User: The target is the lipid/polyisoprenoid-binding YceI-like domain-containing protein from Actinomycetes.

Target sequence: MTTLETLLHDPEMAGVWNLVPDRSAITFRIKNMWGLLTVRGRFTDFTGDGQLTGKGAVFGRVDIRAASLDTGIGRRDQHLRSPDFFDVERFEKISVVVTGLQPTKGKIADLRTDFTVKGVTAQLPLPVTILELDDGSIRITGETTLDRARFDLGWNRFGMIGRTATAAADVIFVRDSQ

Starting minibinder: DVEIDENMTNEEIIEAYFKDLRKKGPSAKRFVKMLKDLKKKSPSAYEALKKYLIDYYPDQKEVHEWFQ

Backbone model:
């Protein structure tokens, strides 16, 4: 029996779990110029919830306000918000929907997830580590690589921008108070 | 070698240099070499590329070192 199998079937863990934004981080990295340069950023405005059934099923949703991206450089942030990249005035939210979880070993699992970015939905692999913390909260960490062309994140001036981006999460969920 | 003619815009010249760099296999060393040739053959396109890279990546020391 894995620790995650025990958690997923524990009736005391069943219910709604809410993401705690001020204890969480959602970040990204874009490698440009064949890896010579890296754009690093975060999203500062996101919400989420999940549900554990106590019978092995997991559901979840994270909504990210695309305009909240922050790379620390205002001109770059303005460009990343534009139609050349996220086009945030047209596509206000990035969504991640979890419809399943497959424990693999120990505290590691593969999430079944649908990512919606710039109006395109695709299923991406999202391996995660899931930890129960001493205060009863759950910490989930993981990252995945996105093909930028698949999501039309594809301004590629002079061919110097890499094909992929990395999205990462380190998020805290707490049980909803009844 | 990159061919430049008088009718090319700065953007077209820069695109030609990056196309050549991609064919040769890009690296930091080859990019710096490319910048030296670009500066010699088209100072206007060089300055445009410099401005773009410094404006977009001001937080990365490599960019400032390339253009010092």

Reply: Every structure and outcome here is computed, with no experimental confirmation.

User: Binder Glu15, in helix 1, rests against target Phe158. Does changing glutamate 15 to aspartate improve recognition?

Reply: No, predicted recognition is about the same, so the starting design stays. The shorter Asp15 only grazes Phe158, suggesting that this contact contributes little.

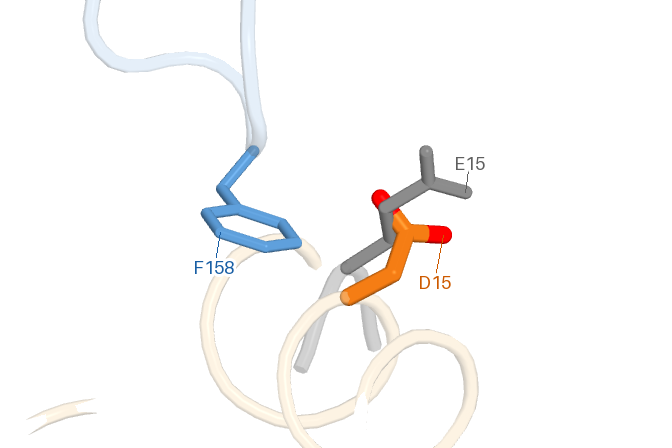
Glutamate 15 to aspartate is shown by target Phe158, with the old side chain gray, the new one orange and the target blue. These views use one predicted model apiece and draw its polar contacts as dashes; a bond that most other predictions lack is treated as absent in the text.

User: Binder Pro26, in a loop, touches target Trp34. Binder Tyr56, in helix 3, contacts and hydrogen-bonds to target Arg76 and His79. Do proline 26 to valine and tyrosine 56 to tryptophan weaken or strengthen the grip?

Reply: They strengthen the predicted grip, and both carry forward. Val26 reaches target Leu36 as well as Trp34. Trp56 keeps the packing and backbone hydrogen bond with Arg76, but loses His79 in this model. Added nonpolar surface may help, though neither substitution can be credited alone.

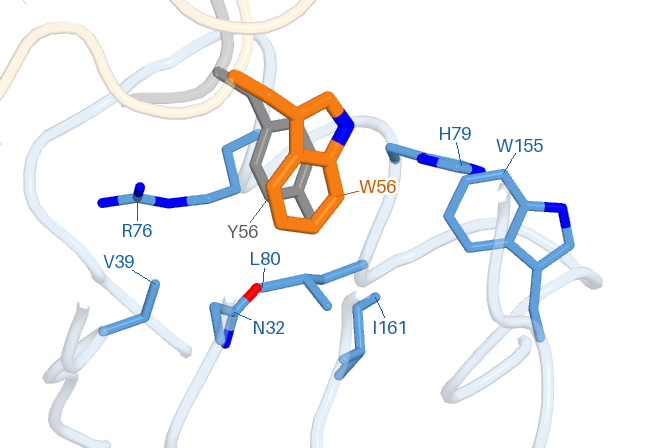
Tyrosine 56 to tryptophan is shown among target residues including Arg76, His79 and Leu80.

User: Binder Glu11 pairs with target Arg157 and touches Phe158, binder Phe18 meets target Trp34, Phe158 and Met160, and binder Pro58 touches target Ile73. Would you expect glutamate 11 to aspartate, phenylalanine 18 to leucine and proline 58 to glycine to help engagement?

Reply: Yes, they should help, and this becomes the best design so far. Asp11 and Leu18 keep the same partners, while Gly58 hardly reaches Ile73. Binder Leu49, Tyr52 and Trp56 gain target Phe158, Trp155 and Leu80, respectively. Together, the smaller residues may let helix 3 settle closer.

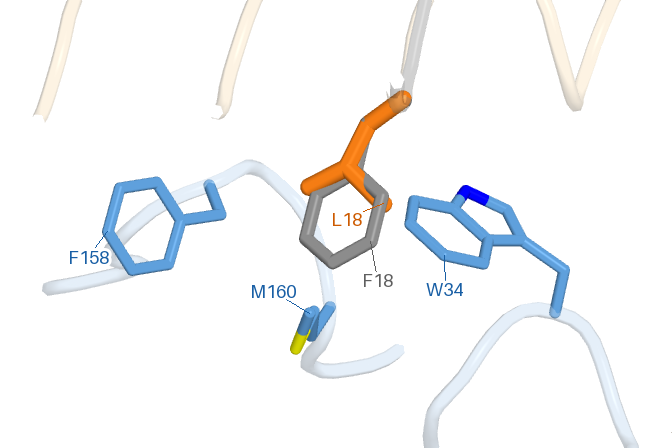
Phenylalanine 18 to leucine is shown with target Trp34, Phe158 and Met160.

User: Binder Leu53, in helix 3, lies against target Met33 and Met160. Does leucine 53 to methionine improve recognition?

Reply: Yes, predicted recognition improves, and the substitution is kept. Met53 touches the same methionines, while binder Trp56 loses target Trp155, and binder Tyr57 and Trp66 lose target Met33. A flexible, unbranched chain may fit better, but the contacts do not explain the gain.

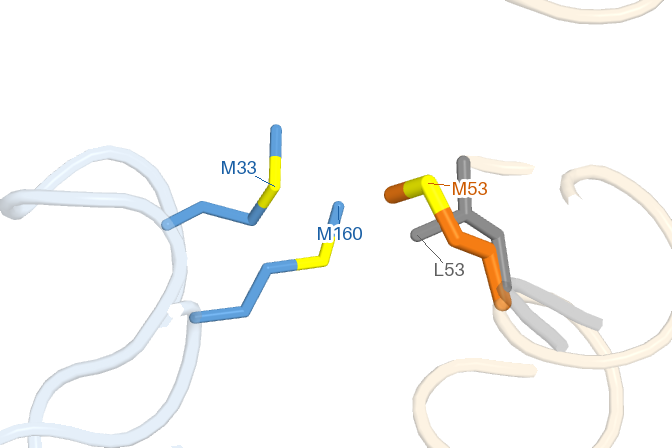
Leucine 53 to methionine is shown with target Met33 and Met160.

User: Binder Glu15 still touches target Phe158. In this background, does glutamate 15 to aspartate weaken or strengthen the grip?

Reply: Neither, the modelled grip is essentially unchanged, and Glu15 stays. Asp15 again gives up most of an apparently dispensable contact.

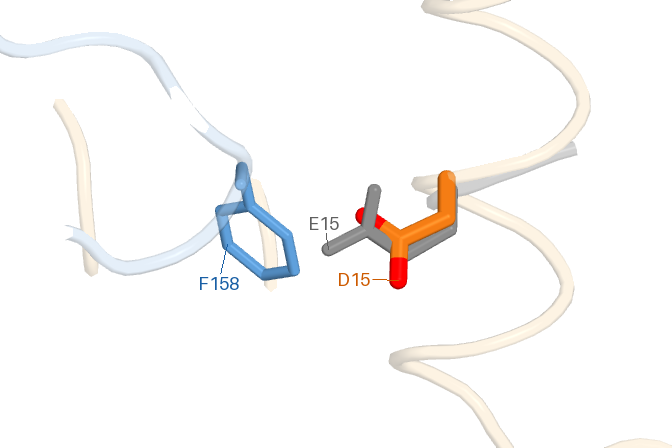
Glutamate 15 to aspartate is shown beside target Phe158.

User: Binder Phe31, in helix 2, touches target Met33. Binder Tyr57 lies against target Asn32, Leu37 and Val39, hydrogen-bonding to Asn32. Would phenylalanine 31 to leucine and tyrosine 57 to leucine help engagement?

Reply: No, they should hinder it greatly, and neither is kept. Leu31 retains Met33. Leu57 touches target Asn32, Met33 and Leu37, but loses Val39 and the hydrogen bond. Tyrosine's reach and hydroxyl probably matter, although either substitution could contribute.

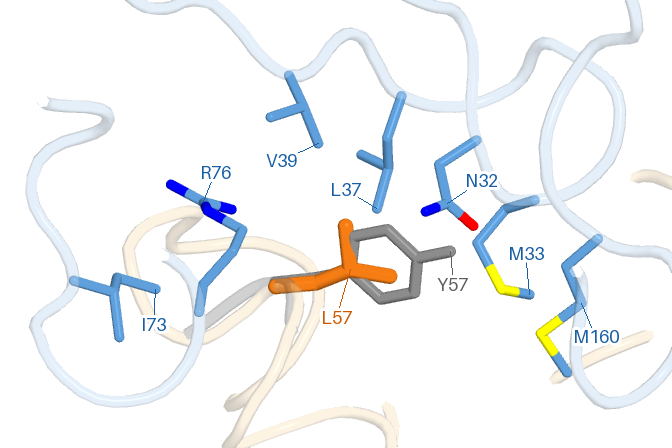
Tyrosine 57 to leucine is shown among target residues including Asn32, Leu37 and Val39.

User: Binder Leu49 touches target Phe158, and binder loop residue Gln60 touches target Leu37 and hydrogen-bonds to the Thr38 backbone. Do leucine 49 to isoleucine and glutamine 60 to arginine improve recognition?

Reply: No, predicted recognition worsens, so both are dropped. Ile49 switches to target Met160, Arg60 finds no stable partner, and binder Asp59 loses its salt bridge to target Arg76. The positive charge may disturb the loop, or isoleucine's branching may alter helix 3 packing.

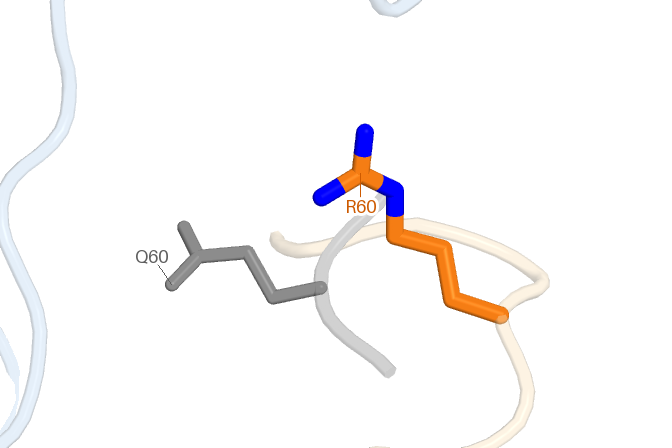
Glutamine 60 to arginine is shown with the old binder overlaid on the new pose and no target residue close enough to draw.

User: Binder Lys40, in helix 2, has no lasting target contact. Does lysine 40 to arginine weaken or strengthen the grip?

Reply: Neither, the predicted grip is essentially unchanged, and Lys40 stays. Arg40 also lacks a partner and keeps the charge, which probably explains the result.

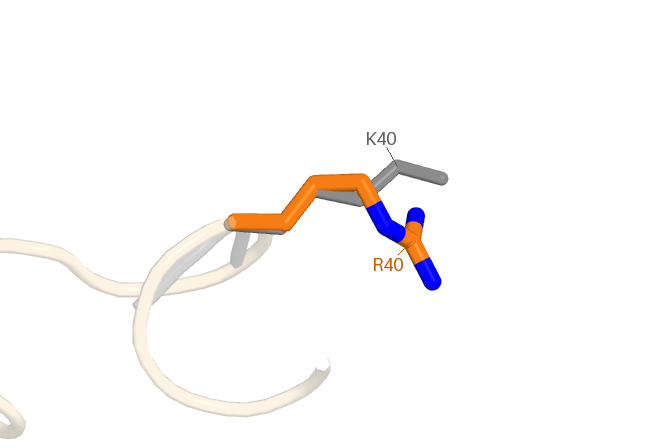
Lysine 40 to arginine is shown with no target residue near enough to draw.

User: Binder Glu15 touches target Phe158, binder Leu21 has no regular partner, and binder Gln60 meets target Leu37 and Thr38. Would glutamate 15 to aspartate, leucine 21 to phenylalanine and glutamine 60 to aspartate help engagement?

Reply: No, modelled engagement seems unaffected, and none is kept. Phe21 gains target Trp34, while the aspartates only brush Phe158 and Leu37, and the Thr38 hydrogen bond disappears. Gains and losses may cancel, or all may be small.

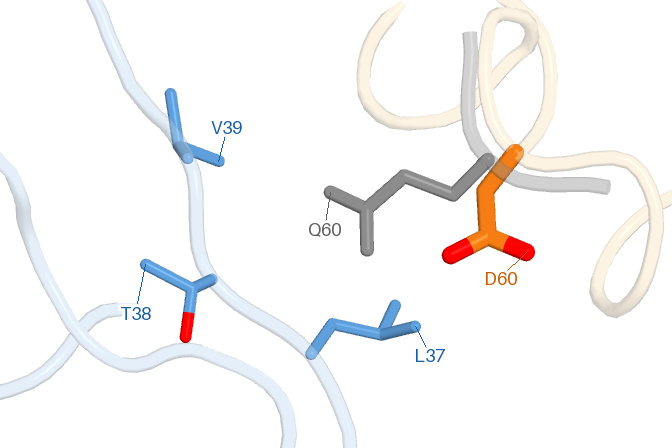
Glutamine 60 to aspartate is shown with target Leu37, Thr38 and Val39.

User: Binder Tyr52, in helix 3, nestles against target Trp155, Arg157, Phe158 and Met160. Does tyrosine 52 to serine, with glutamine 60 to leucine beside target Leu37 and Thr38, improve recognition?

Reply: No, computed recognition worsens, and the candidate is set aside. Ser52 only skims Arg157 and Phe158, while Leu60 keeps Leu37 without the hydrogen bond. Losing the broad aromatic surface is the likelier cause, since the Asp60 candidate tolerates losing that bond.

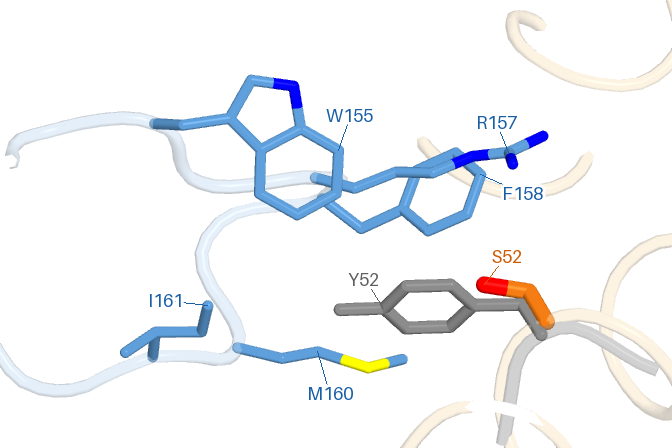
Tyrosine 52 to serine is shown with target Trp155, Arg157, Phe158, Met160 and Ile161.

User: Binder Glu15 touches target Phe158, binder Ala28 grazes target Leu36, and binder Glu62, in helix 4, touches target Leu37. Do glutamate 15 to aspartate, alanine 28 to serine and glutamate 62 to lysine weaken or strengthen the grip?

Reply: They weaken the predicted grip and are dropped. Asp15 and Ser28 make only glancing contacts. Lys62 hydrogen-bonds to the target Leu36 backbone, but binder Asp59 loses target Ile73 and Arg76. The charge reversal may unsettle that neighbouring loop.

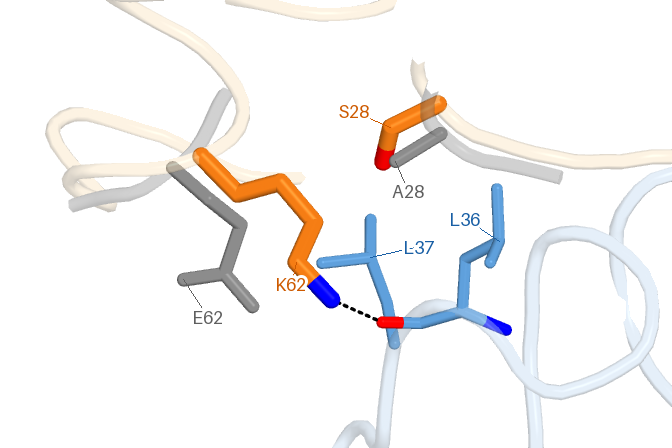
Glutamate 62 to lysine and alanine 28 to serine are shown with target Leu36 and Leu37.

User: Binder Leu18 meets target Trp34, Phe158 and Met160, binder Phe31 meets target Met33, and binder Tyr57 meets target Asn32, Leu37 and Val39. Would leucine 18 to aspartate, phenylalanine 31 to alanine and tyrosine 57 to leucine help engagement?

Reply: No, they should hinder it severely, and none carries forward. The binder shifts: Asp18 touches target Arg157 and Phe158 and hydrogen-bonds to the latter's backbone, Ala31 moves to Trp34, and Leu57 keeps only faint contacts. Putting a charge in a hydrophobic patch while removing two rings probably undermines the fit.

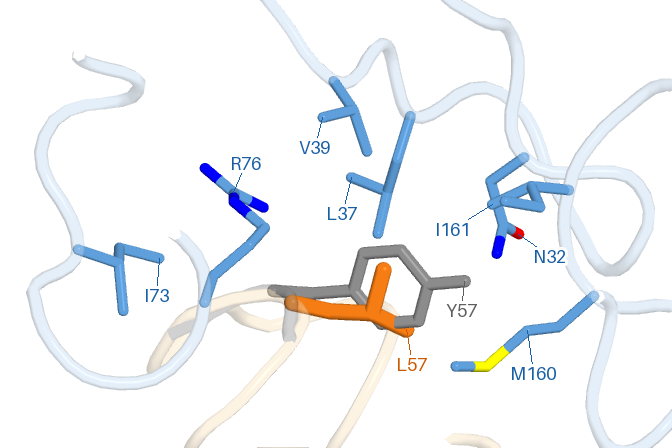
Tyrosine 57 to leucine is shown among target residues including Asn32, Val39 and Ile73.

User: Binder Asp5 and Leu21 lack stable target partners, while binder Gln60 meets target Leu37 and Thr38. Do aspartate 5 to serine, leucine 21 to phenylalanine and glutamine 60 to aspartate improve recognition?

Reply: No, predicted recognition is about the same, so the best design so far stands. Ser5 stays off the interface, Phe21 reaches target Trp34, and Asp60 scarcely meets Leu37. Again, an added contact seems to bring no net benefit.

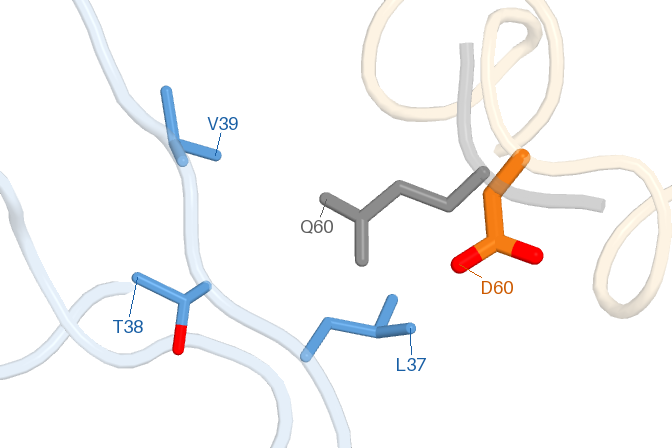
Glutamine 60 to aspartate is shown beside target Leu37, Thr38 and Val39.

User: Binder Asp11 pairs with target Arg157 and, like binder Glu15, touches target Phe158. Binder Met53 meets target Met33 and Met160. Do aspartate 11 to proline, glutamate 15 to aspartate and methionine 53 to histidine weaken or strengthen the grip?

Reply: They sharply weaken the predicted grip and are discarded. The binder's placement is too uncertain to read contacts from. Proline cannot form the salt bridge, and polar histidine may suit the methionines poorly, but both explanations are conjecture.

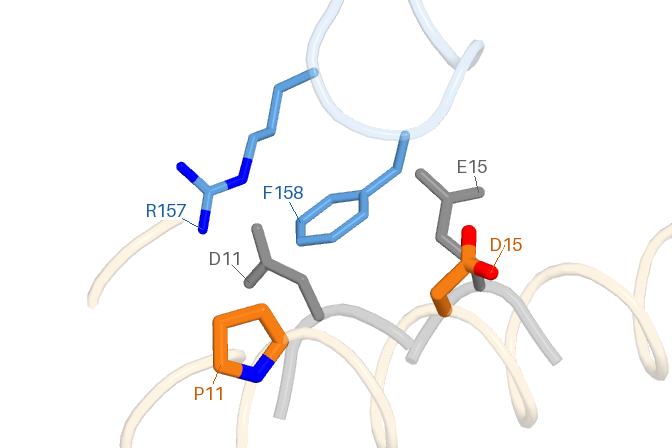
Aspartate 11 to proline and glutamate 15 to aspartate are shown with target Arg157 and Phe158.

User: Binder Glu15 touches target Phe158, binder Asp59 meets target Ile73 and Arg76, and binder Trp66, in helix 4, covers target Leu36 and Leu37. Would glutamate 15 to aspartate, aspartate 59 to arginine and tryptophan 66 to arginine help engagement?

Reply: No, they should hinder it greatly, and none is kept. Neither arginine holds a target contact, and binder Gln60 loses its partners too. Removing both a salt bridge and the cover over the leucines probably loosens this side of the interface.

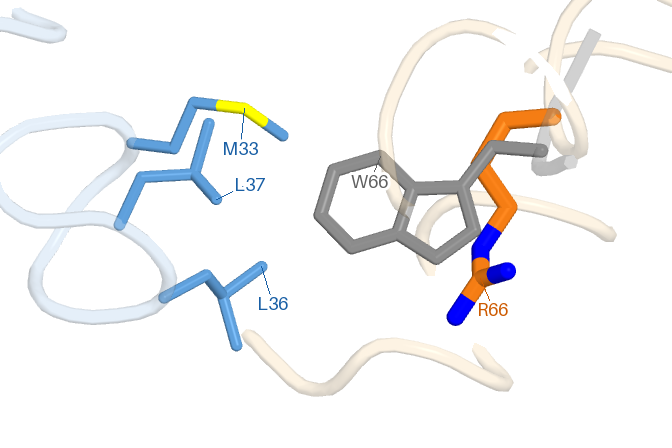
Tryptophan 66 to arginine is shown with target Met33, Leu36 and Leu37.

User: Binder Ile14 and Leu49 touch target Phe158, and binder Tyr57 meets target Asn32, Leu37 and Val39. Do isoleucine 14 to phenylalanine, leucine 49 to valine and tyrosine 57 to glutamate improve recognition?

Reply: No, predicted recognition is far worse, and all are dropped. Phe14 adds target Met160, but Val49 loses contact. Glu57 keeps Leu37 and the Asn32 hydrogen bond and pairs with target Arg76, yet loses Val39. Polar bonds may be unable to replace the ring's packing, though that substitution is not isolated.

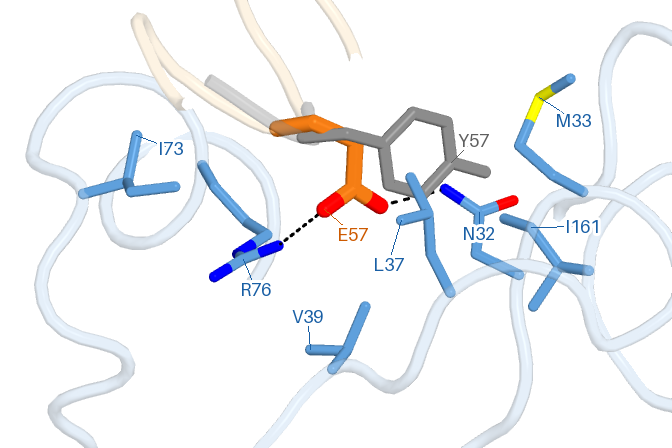
Tyrosine 57 to glutamate is shown among target residues including Asn32, Leu37, Val39 and Arg76.

User: Binder Ala28 grazes target Leu36, and binder Gln60 meets target Leu37 and Thr38. Do alanine 28 to serine and glutamine 60 to aspartate weaken or strengthen the grip?

Reply: Neither, the computed grip is essentially unchanged, and they are not kept. Ser28 and Asp60 only brush their respective leucines. The Thr38 bond looks dispensable, and tolerance of Ser28 points toward binder Lys62 as the earlier liability.

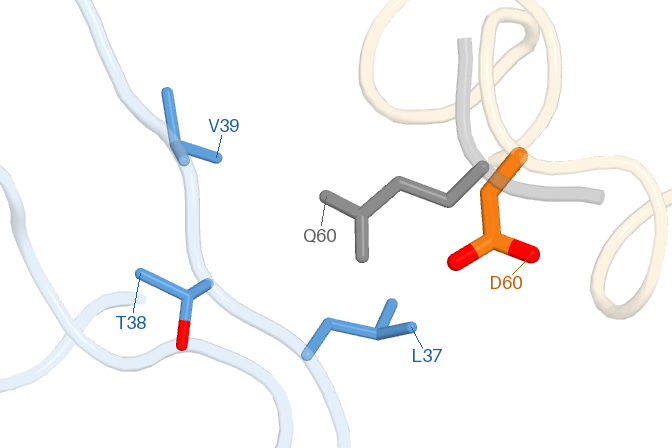
Glutamine 60 to aspartate is shown near target Leu37, Thr38 and Val39.

User: Which design is best overall?

Reply: The candidate carrying Asp11, Leu18, Val26, Met53, Trp56 and Gly58 is predicted to be far better than the start, with a confidently modelled interface.

Its sequence: DVEIDENMTNDEIIEAYLKDLRKKGVSAKRFVKMLKDLKKKSPSAYEALKKYMIDWYGDQKEVHEWFQ

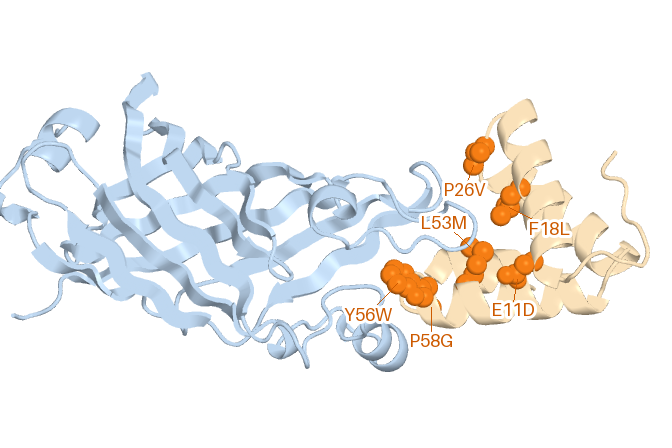
The whole final complex shows the target in pale blue and the binder in pale orange, with side chains that differ from the start as orange spheres.

User: What does this target want from a binder?

Reply: The predictions favor broad hydrophobic packing edged by acidic residues. Binder Ile14, Leu18, Leu49 and aromatic Tyr52 surround target Phe158, while binder Val26, Phe31 and Trp66 cover target Met33, Trp34, Leu36 and Leu37. Flexible binder Met53, against target Met33 and Met160, is the only gain traced to a single substitution.

Large rings are also favored at binder positions 56 and 57. In the final model, Trp56 meets target Val39, Arg76, Leu80, Phe85 and Ile161 and hydrogen-bonds to His79, while Tyr57 combines packing with a hydrogen bond to target Asn32. Binder Asp11, Asp55 and Asp59 pair with target Arg157, Arg75 and Arg76, respectively.

Binder positions 15 and 40 tolerate conservative changes, and position 60 accepts aspartate. Judging from combined substitutions, the predictions favor keeping the binder's rings at 31, 52, 57 and 66, and avoiding polar residues at 18 and 53 and positive charges at 59, 60 and 62.